The target is ribosome-binding factor A from Nesterenkonia, possibly just one domain of it: MADPARASRLAARIKVIVAEALRTRVKDDRAERITITDARVTNDLQHATVYYTVLADDEEAKAEGAELLETNRGALRHEMGRQLSIRLTPTLEFVADEIPESAAHLEDLLRKAREQDERVKNLRGNAEPVNDDAYRSQGE

The starting design is a 90-residue minibinder: SKVEEFRRKMEELLRAPEEKLLDIAEVLINIIRAVMGDEEKLRELERILEEAYNRLEREEGYDHSKETRLKFKIIERLLEYVREKIREAQ

Modelled complex:
Amino acid sequence: MADPARASRLAARIKVIVAEALRTRVKDDRAERITITDARVTNDLQHATVYYTVLADDEEAKAEGAELLETNRGALRHEMGRQLSIRLTPTLEFVADEIPESAAHLEDLLRKAREQDERVKNLRGNAEPVNDDAYRSQGE
Amino acid sequence: SKVEEFRRKMEELLRAPEEKLLDIAEVLINIIRAVMGDEEKLRELERILEEAYNRLEREEGYDHSKETRLKFKIIERLLEYVREKIREAQ
Repeated sequence: MADPARASRLAARIKVIVAEALRTRVKDDRAERITITDARVTNDLQHATVYYTVLADDEEAKAEGAELLETNRGALRHEMGRQLSIRLTPTLEFVADEIPESAAHLEDLLRKAREQDERVKNLRGNAEPVNDDAYRSQGE
Repeated sequence: SKVEEFRRKMEELLRAPEEKLLDIAEVLINIIRAVMGDEEKLRELERILEEAYNRLEREEGYDHSKETRLKFKIIERLLEYVREKIREAQ
């Protein structure tokens, strides 16, 4: 059975590798407008999707970004495979990221949750299983 | 029960339109926090999330719509959060 944790770890590596390759292997100033925002890998580890944004809102700039990535997809996949040092290099697909604001909101929710969790632990002292009088004082 | 409530909300997530997904995610986070420290319940929530991920992968794994993309992101991030809390409960 495929392991979602392994796919997630591979996706995190792919995100970084492709972002770096975009900067080092693509000799086109238009690449500077492209930001790699996320990656996802299928559970069987065979297919990678890399999400990106273009730093301009006009449709021509977005089309140029998509075309630049597609033109360079083979070179970027080759560099990805080289750096991953694995026998089976995933396929590589580029998809425009249409959820960056929603994804940021989700991260904000989780950051607030973790901050509240940490505050409760700190009020209890050093032992997390100790029954101290602790509460979540900062509502959301 | 909190586990039953979580399962119902996860089914709701899988069928919800994009505009409701973050509200549902916040409810799911609150349920996780409500069972924090209870390793057995946290493991049940983890299993519900894993089942939801695998189902979404099978049914919509190549769909790049905003809706599907955000569903994957929510489940993935909640899995990480639950697993973190399981480690802290041990």

The site spans a target helix running through S102 to D117, strands bearing D38, R40 and Y51, and loops that include T42, N43 and D97 to I99. The binder meets it mainly with its second and fourth helices. All structures and binding changes here are a computer model's predictions, not experimental observations. Mutations are always in the binder, and each variant is compared with the parent sequence, the best design up to that point.

## Positions 85 and 90

What happens with K85A+Q90E, when K85 forms a salt bridge with the target's D117 and Q90 has no lasting contact? The pair is predicted to be neutral, and the parent sequence stays. Neither new residue holds onto the target, and binder M36 also leaves D117, so these contacts seem dispensable here.

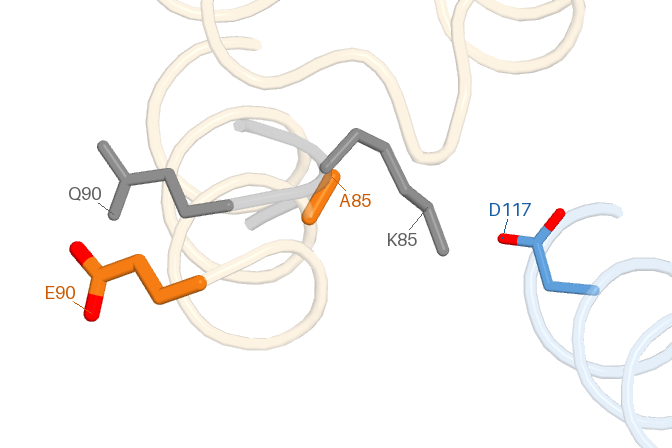
K85A+Q90E near target D117, with old side chains in gray, new ones in orange and target residues in blue. These views use one predicted model apiece and draw its polar contacts as dashes; the description keeps to bonds found in a majority of the models.

## Positions 70 and 88

L70 rests against the target's I99 and S102, while E88 only grazes its K121. How does L70K+E88H fare? It is predicted to be strongly deleterious. K70 hydrogen-bonds to S102 but loses I99, and H88 finds no partner. Replacing a hydrophobic contact with a charge is the likelier cost, though the mutations are not separated.

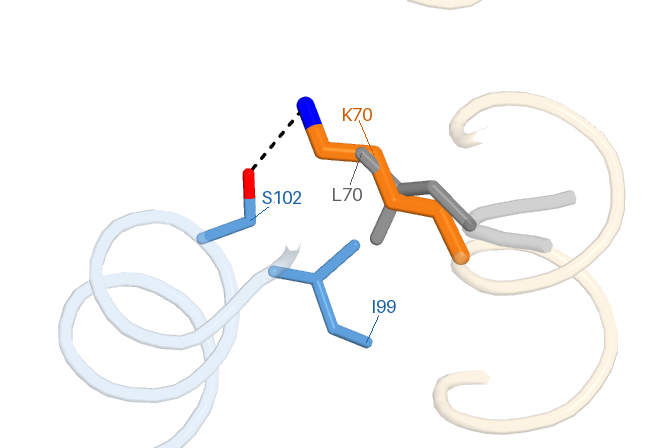
L70K with target I99 and S102.

## Positions 33 and 61

What of R33Q+G61K? R33 lies against the target's A113, hydrogen-bonds to Q116 and pairs with D117; G61 bonds through its backbone to target R40. This variant is predicted to be beneficial and becomes the parent sequence. Q33 hydrogen-bonds to Q116, D117 and the backbone of A113, while K61 touches target T42. Glutamine's amide, both donor and acceptor, may suit this polar patch, but either mutation could supply the gain.

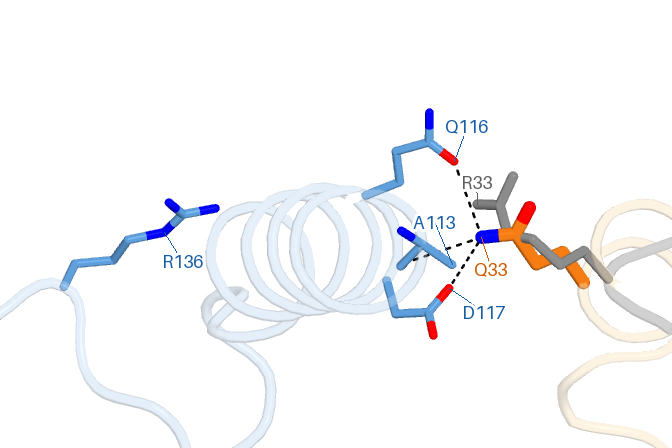
R33Q with target A113, Q116, D117 and R136.

## Positions 22 and 62

L22 sits on the target's S102, H105 and L106, and Y62 on its H47. Does L22F+Y62S help? The change is predicted to be deleterious. F22 keeps the same partners, S62 reaches nothing, and binder I29 and Q33 lose some packing along the target helix. Either a poorer fit at 22 or the missing ring at 62 could be responsible.

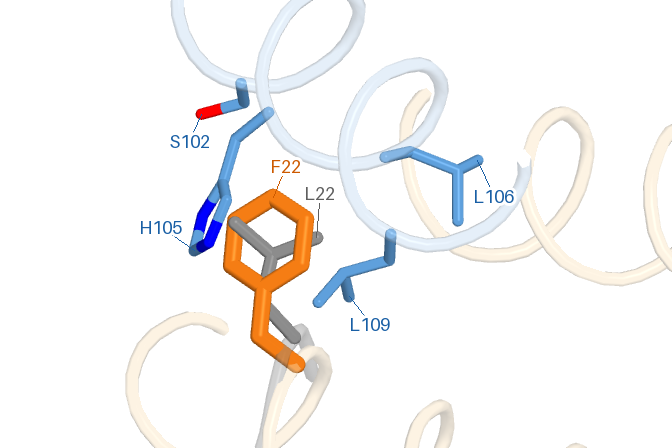
L22F with target S102, H105, L106 and L109.

## Positions 69 and 72

R69 forms salt bridges with the target's D38 and D97 and touches Y51 and I99; F72 lies against target R40. What does R69K+F72G do? It is predicted to be severely deleterious. K69 only brushes I99, G72 makes no contact, and the binder shifts on the target. Losing two neighbouring supports at once probably unsettles the interface.

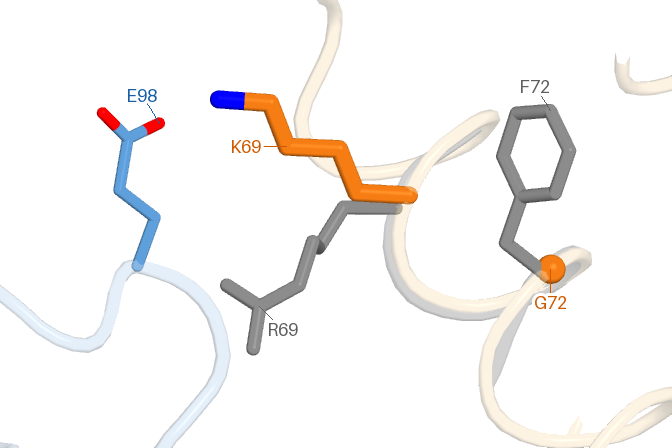
R69K+F72G near target E98, with the old binder superimposed on the new pose.

## Position 73

K73 forms a salt bridge with the target's D38. Is K73R, which keeps the charge, an equal exchange? The mutation is predicted to be deleterious. R73 still pairs with D38, so the contacts do not explain the loss; perhaps the broader guanidinium group fits less comfortably.

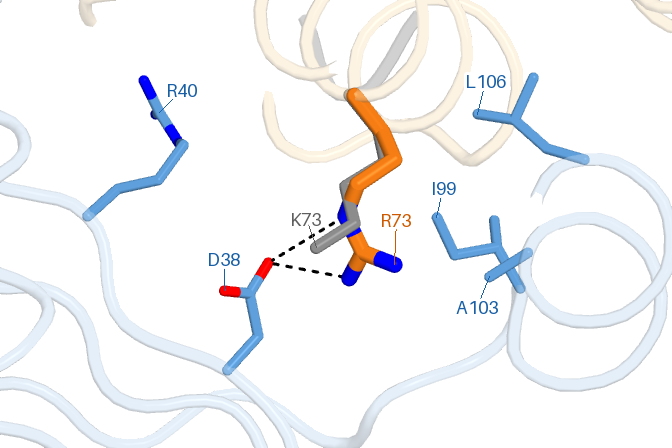
K73R with target D38, R40, I99, A103 and L106.

## Positions 36 and 53

How does M36R+Y53Q perform, given that M36 touches the target's D117 and Y53 its P4? This pair is predicted to be deleterious. R36 gains a salt bridge to D117, while Q53 scarcely reaches P4. The new charge pair may add little at an aspartate already engaged by binder Q33 and K85, and the lost ring may also count.

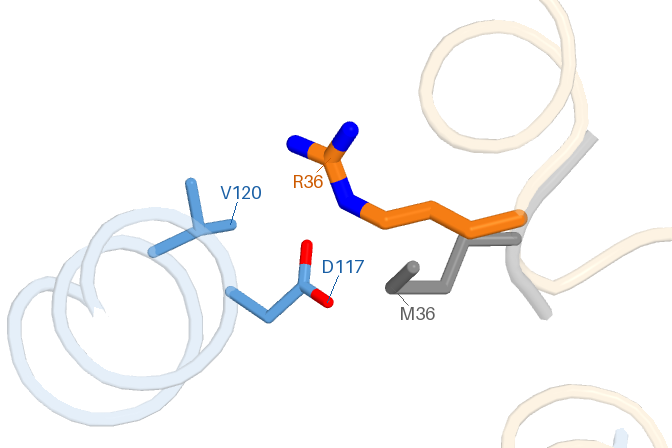
M36R with target D117 and V120.

## Positions 22 and 62 again

L22 contacts the target's S102, H105 and L106, and Y62 its H47. What follows from L22I+Y62G? The result is predicted to be deleterious. I22 retains leucine's partners, and G62 has none. Loss of the tyrosine is shared with L22F+Y62S, making it a suspect, although leucine's shape may matter too.

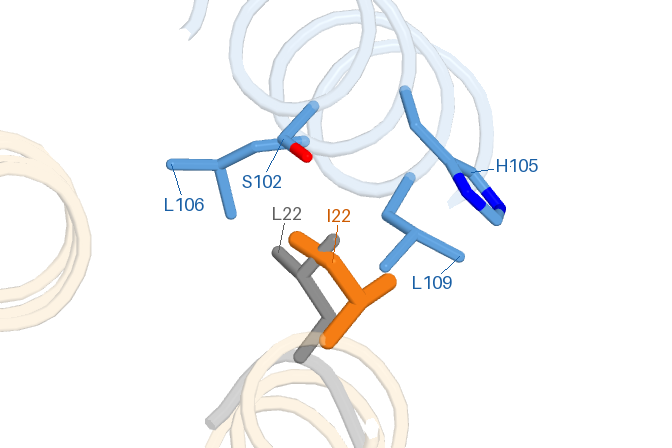
L22I with target S102, H105, L106 and L109.

## Positions 57 and 73

E57 touches the target's N43 and hydrogen-bonds to its backbone, while K73 pairs with target D38. What is the effect of E57M+K73R? It is predicted to be deleterious. M57 makes no lasting contact, R73 loses the salt bridge, and packing on target P4, H47 and A113 disappears. Since K73R is unfavorable alone, methionine's share is unclear.

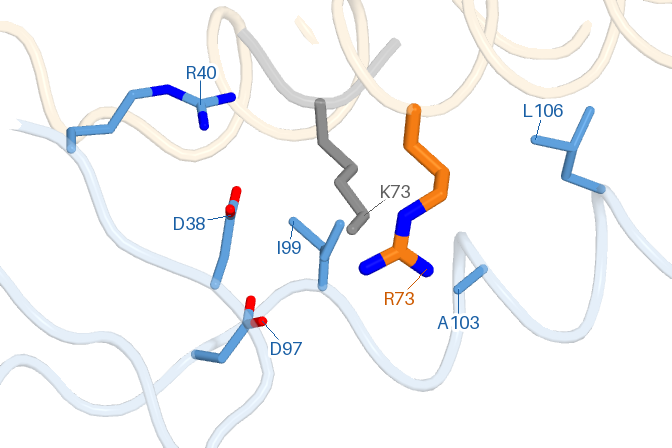
K73R with target D38, R40, D97, I99, A103 and L106.

## Positions 76 and 77

E76 hydrogen-bonds to the target's S8. R77 lies on target L106 and L110 and pairs with E107, close to the like-charged R114. Does E76Q+R77K change anything? The variant is predicted to be neutral and is not carried forward. Q76 only skims S8, but K77 keeps the salt bridge and both leucine contacts. A long aliphatic stem with a positive tip seems sufficient at 77.

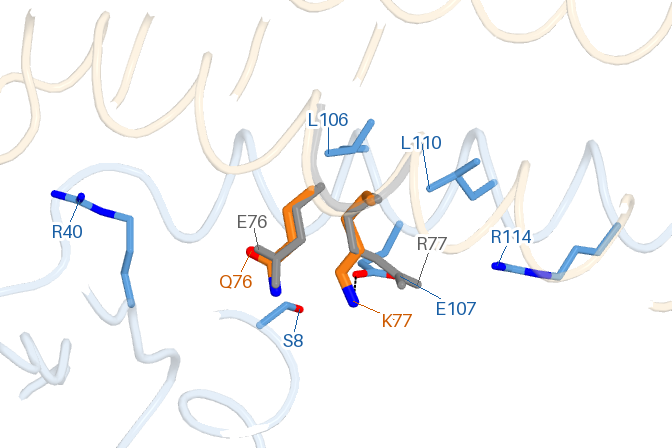
E76Q+R77K with target S8, R40, L106, E107, L110 and R114.

## Positions 22 and 85

What about L22R+K85W, replacing the leucine on the target's S102, H105 and L106 and the lysine paired with its D117? Together they are predicted to be deleterious. R22 hydrogen-bonds to H105 but leaves S102 and L106. W85 hydrogen-bonds to D117 and touches target K121, which also gains a salt bridge with binder E88. These additions may not repay the hydrophobic contact lost at L106.

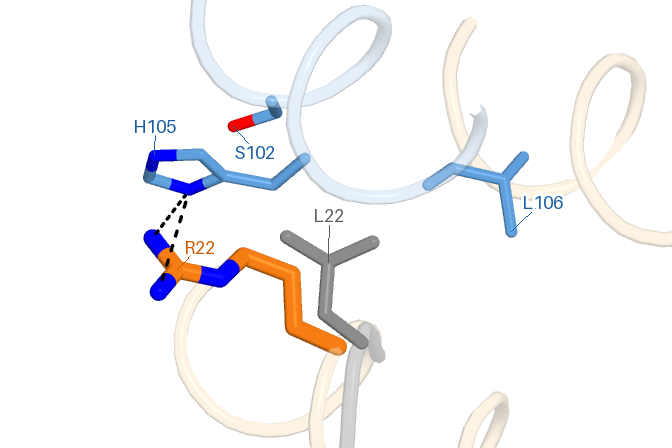
L22R with target S102, H105 and L106.

## Position 69

R69 pairs with the target's D38 and D97 and rests on Y51 and I99. How does the uncharged substitution R69Q fare? It is predicted to be beneficial and joins the parent sequence. Q69 gives up the salt bridges, keeps Y51 and I99, and hydrogen-bonds to the backbone of target A96 and E98. Binder K73 now touches I99 too, although contacts with target P4, H47 and T49 fade. A snug amide bonding to backbone may be worth more than charge pairs, which compete with water.

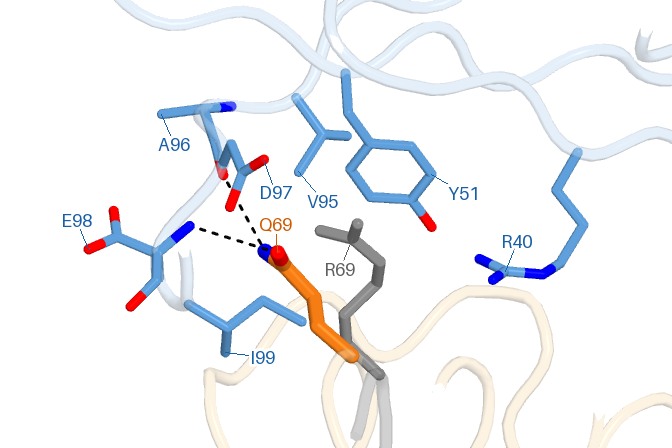
R69Q with target R40, Y51 and V95 to I99.

## Positions 72 and 74

F72 lies against the target's R40 and I74 against its L106. What comes of F72M+I74Y? The pair is predicted to be highly deleterious. M72 loses R40, while Y74 keeps L106 and hydrogen-bonds to target S102. The binder shifts, and its N54 and E57 lose contacts with the target's T42–N43 loop. Tyrosine's bulk may displace the helix, and the missing phenyl ring may contribute.

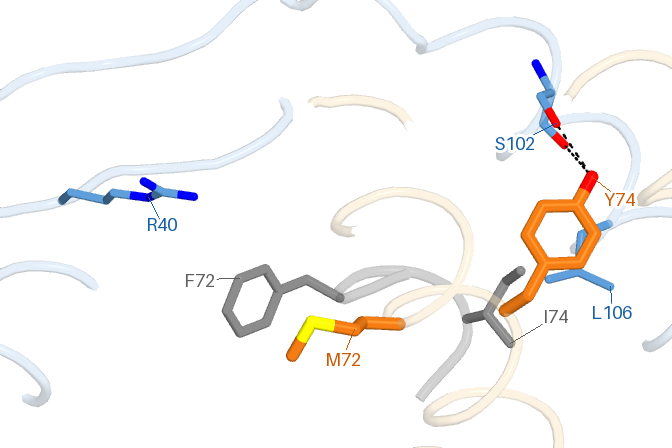
F72M+I74Y with target R40, S102 and L106.

## Position 69 again

Q69 touches the target's Y51, E98 and I99 and bonds to the backbone of A96 and E98. What does Q69Y bring? This mutation is predicted to be deleterious. Y69 packs against target D38, Y51, D97 and I99 and hydrogen-bonds to D38, but the backbone bonds are gone. That supports the idea that they underlie glutamine's advantage.

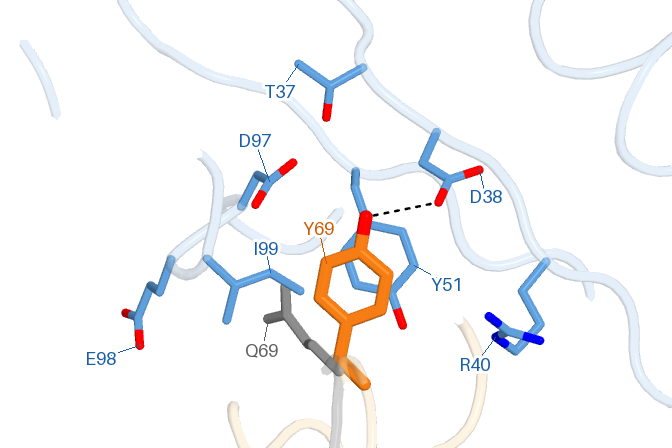
Q69Y with target T37, D38, R40, Y51 and D97 to I99.

## Positions 33 and 73

Q33 hydrogen-bonds to the target's A113, Q116 and D117; K73 pairs with its D38 and touches I99. How does Q33R+K73R compare? It is predicted to be deleterious. R33 trades the hydrogen bonds for packing and a salt bridge to D117, while R73 pairs with both D38 and target D97. Extra salt bridges appear insufficient, but with K73R present, this does not establish glutamine's value at 33.

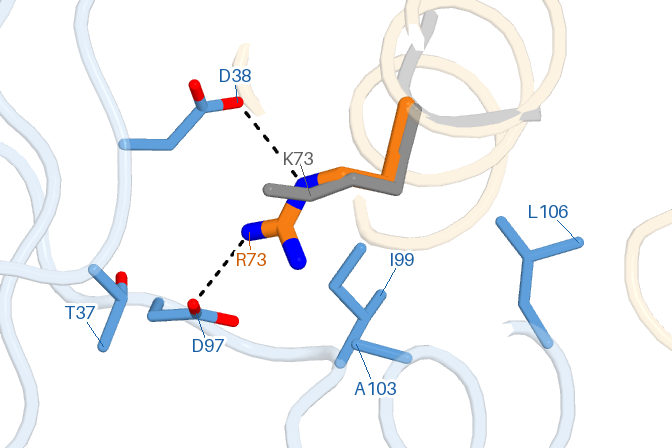
K73R with target T37, D38, D97, I99, A103 and L106.

## Positions 73 and 84

What happens with K73R+E84F, when K73 contacts the target's D38 and I99, and E84 pairs with its R114? The combination is predicted to be deleterious. F84 finds no partner. R73 adds a salt bridge to target D97, and binder Q69 swaps its backbone bonds for a hydrogen bond to D97. Both that rearrangement and the lost R114 pairing are plausible costs.

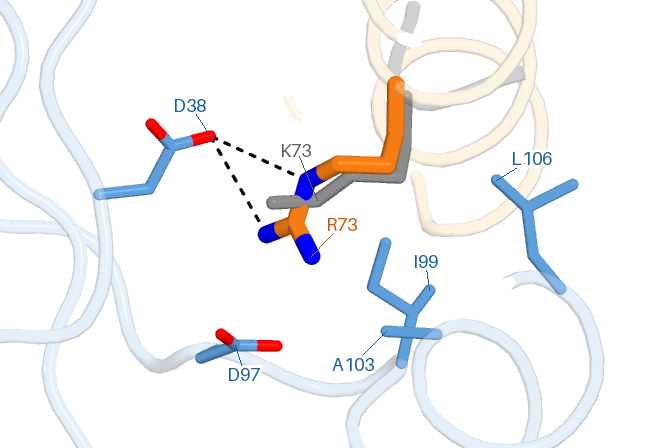
K73R with target D38, D97, I99, A103 and L106.

## Positions 57 and 66

E57 touches the target's T42 and N43 and bonds to the N43 backbone, while K66 rests on target E98. Does E57Y+K66R improve on them? The variant is predicted to be strongly deleterious. R66 gains a bond to the E98 backbone. Y57 still touches the loop but loses its hydrogen bond, and binder N54 loses its own to N43. Weaker polar anchoring there may be the cause, though K66R is not tested alone.

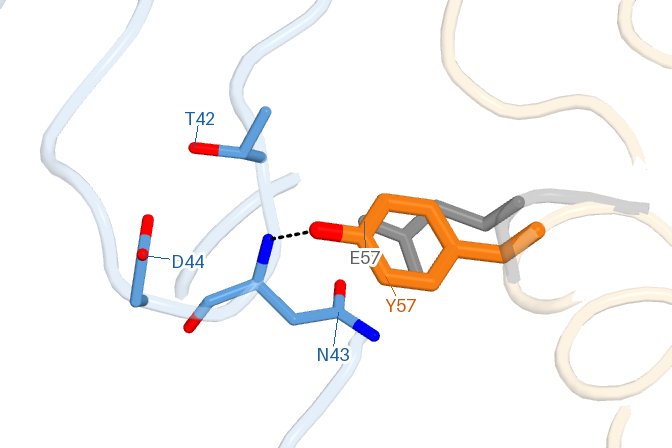
E57Y with target T42, N43 and D44.

## Position 72

F72 lies against the target's R40. Can F72I, also hydrophobic, do the same job? The substitution is predicted to be deleterious. I72 still touches R40; elsewhere, binder E60 gains a bond to target Y51 and binder E84 loses packing on R114. A flat aromatic ring, capable of cation–π interaction, probably suits arginine better than a branched chain does.

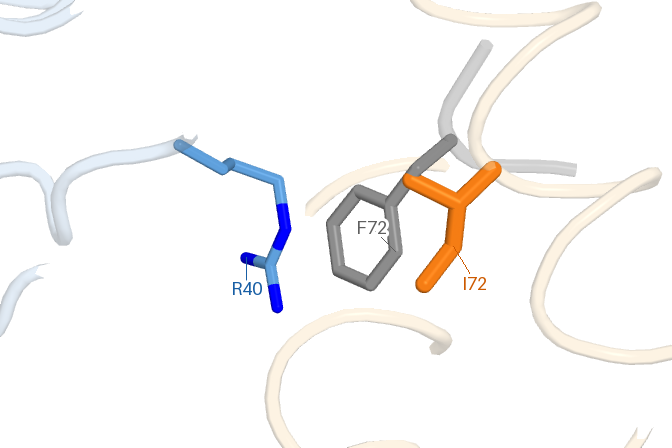
F72I with target R40.

## Positions 57 and 70

E57 contacts the target's T42 and N43, including a backbone hydrogen bond, and L70 sits on its I99 and S102. What does E57L+L70F do? The pair is predicted to be severely deleterious. L57 hardly reaches N43. F70 keeps leucine's partners and adds target L106, while binder L22 moves off S102 and onto L109. Crowding by the ring, the lost hydrogen bond, or both may be responsible.

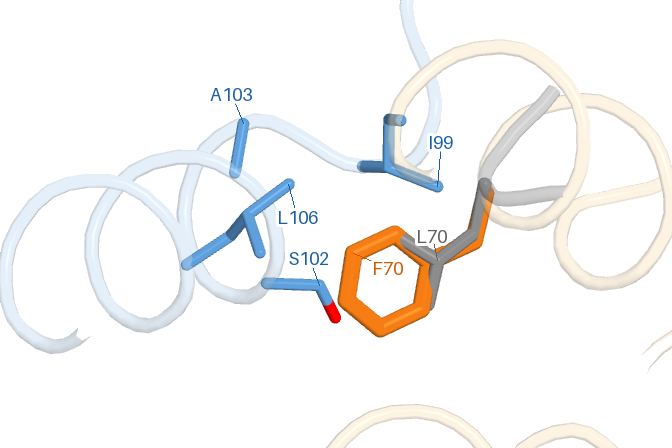
L70F with target I99, S102, A103 and L106.

## The resulting design

The best design carries R33Q+G61K+R69Q and is predicted to bind far better than the start, with a confidently modelled interface: SKVEEFRRKMEELLRAPEEKLLDIAEVLINIIQAVMGDEEKLRELERILEEAYNRLEREEKYDHSKETQLKFKIIERLLEYVREKIREAQ

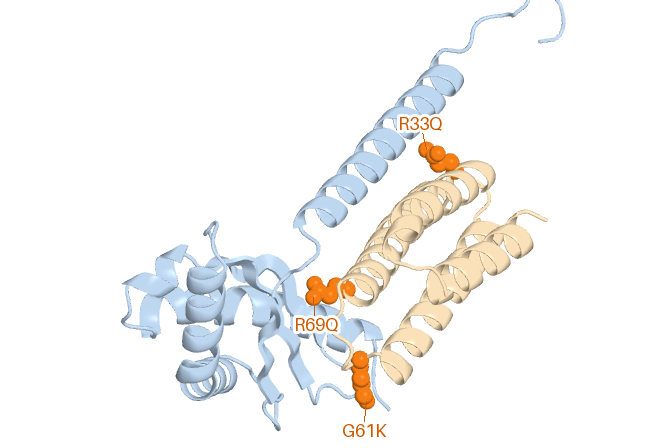
The final complex, with the target in pale blue, the binder in pale orange and side chains that differ from the start as orange spheres.

## What this target asks of a binder

Along the target's I99 and the helix face bearing L106 and L110, the predictions favor medium-sized aliphatic residues: binder L22, I29, L70 and I74. Variants placing rings or charges at 22, 70 or 74 all fare worse, though each includes a second mutation. Binder Y81 covers L110 and R114 but is never varied, and position 77 appears to accept arginine or lysine opposite E107.

Single mutations give the clearest preferences. The predictions favor glutamine at 69, bonding to the target's A96 and E98 backbone; phenylalanine over isoleucine at 72, against R40; and lysine over arginine at 73, beside D38.

Paired mutations lend weaker support to glutamate at 57, hydrogen-bonding to the target's N43 backbone, and to Q33, facing A113, Q116 and D117, together with K61. Overall, the predictions favor preserving close packing and backbone hydrogen bonds, and avoiding larger side chains whose only merit is an extra contact or salt bridge.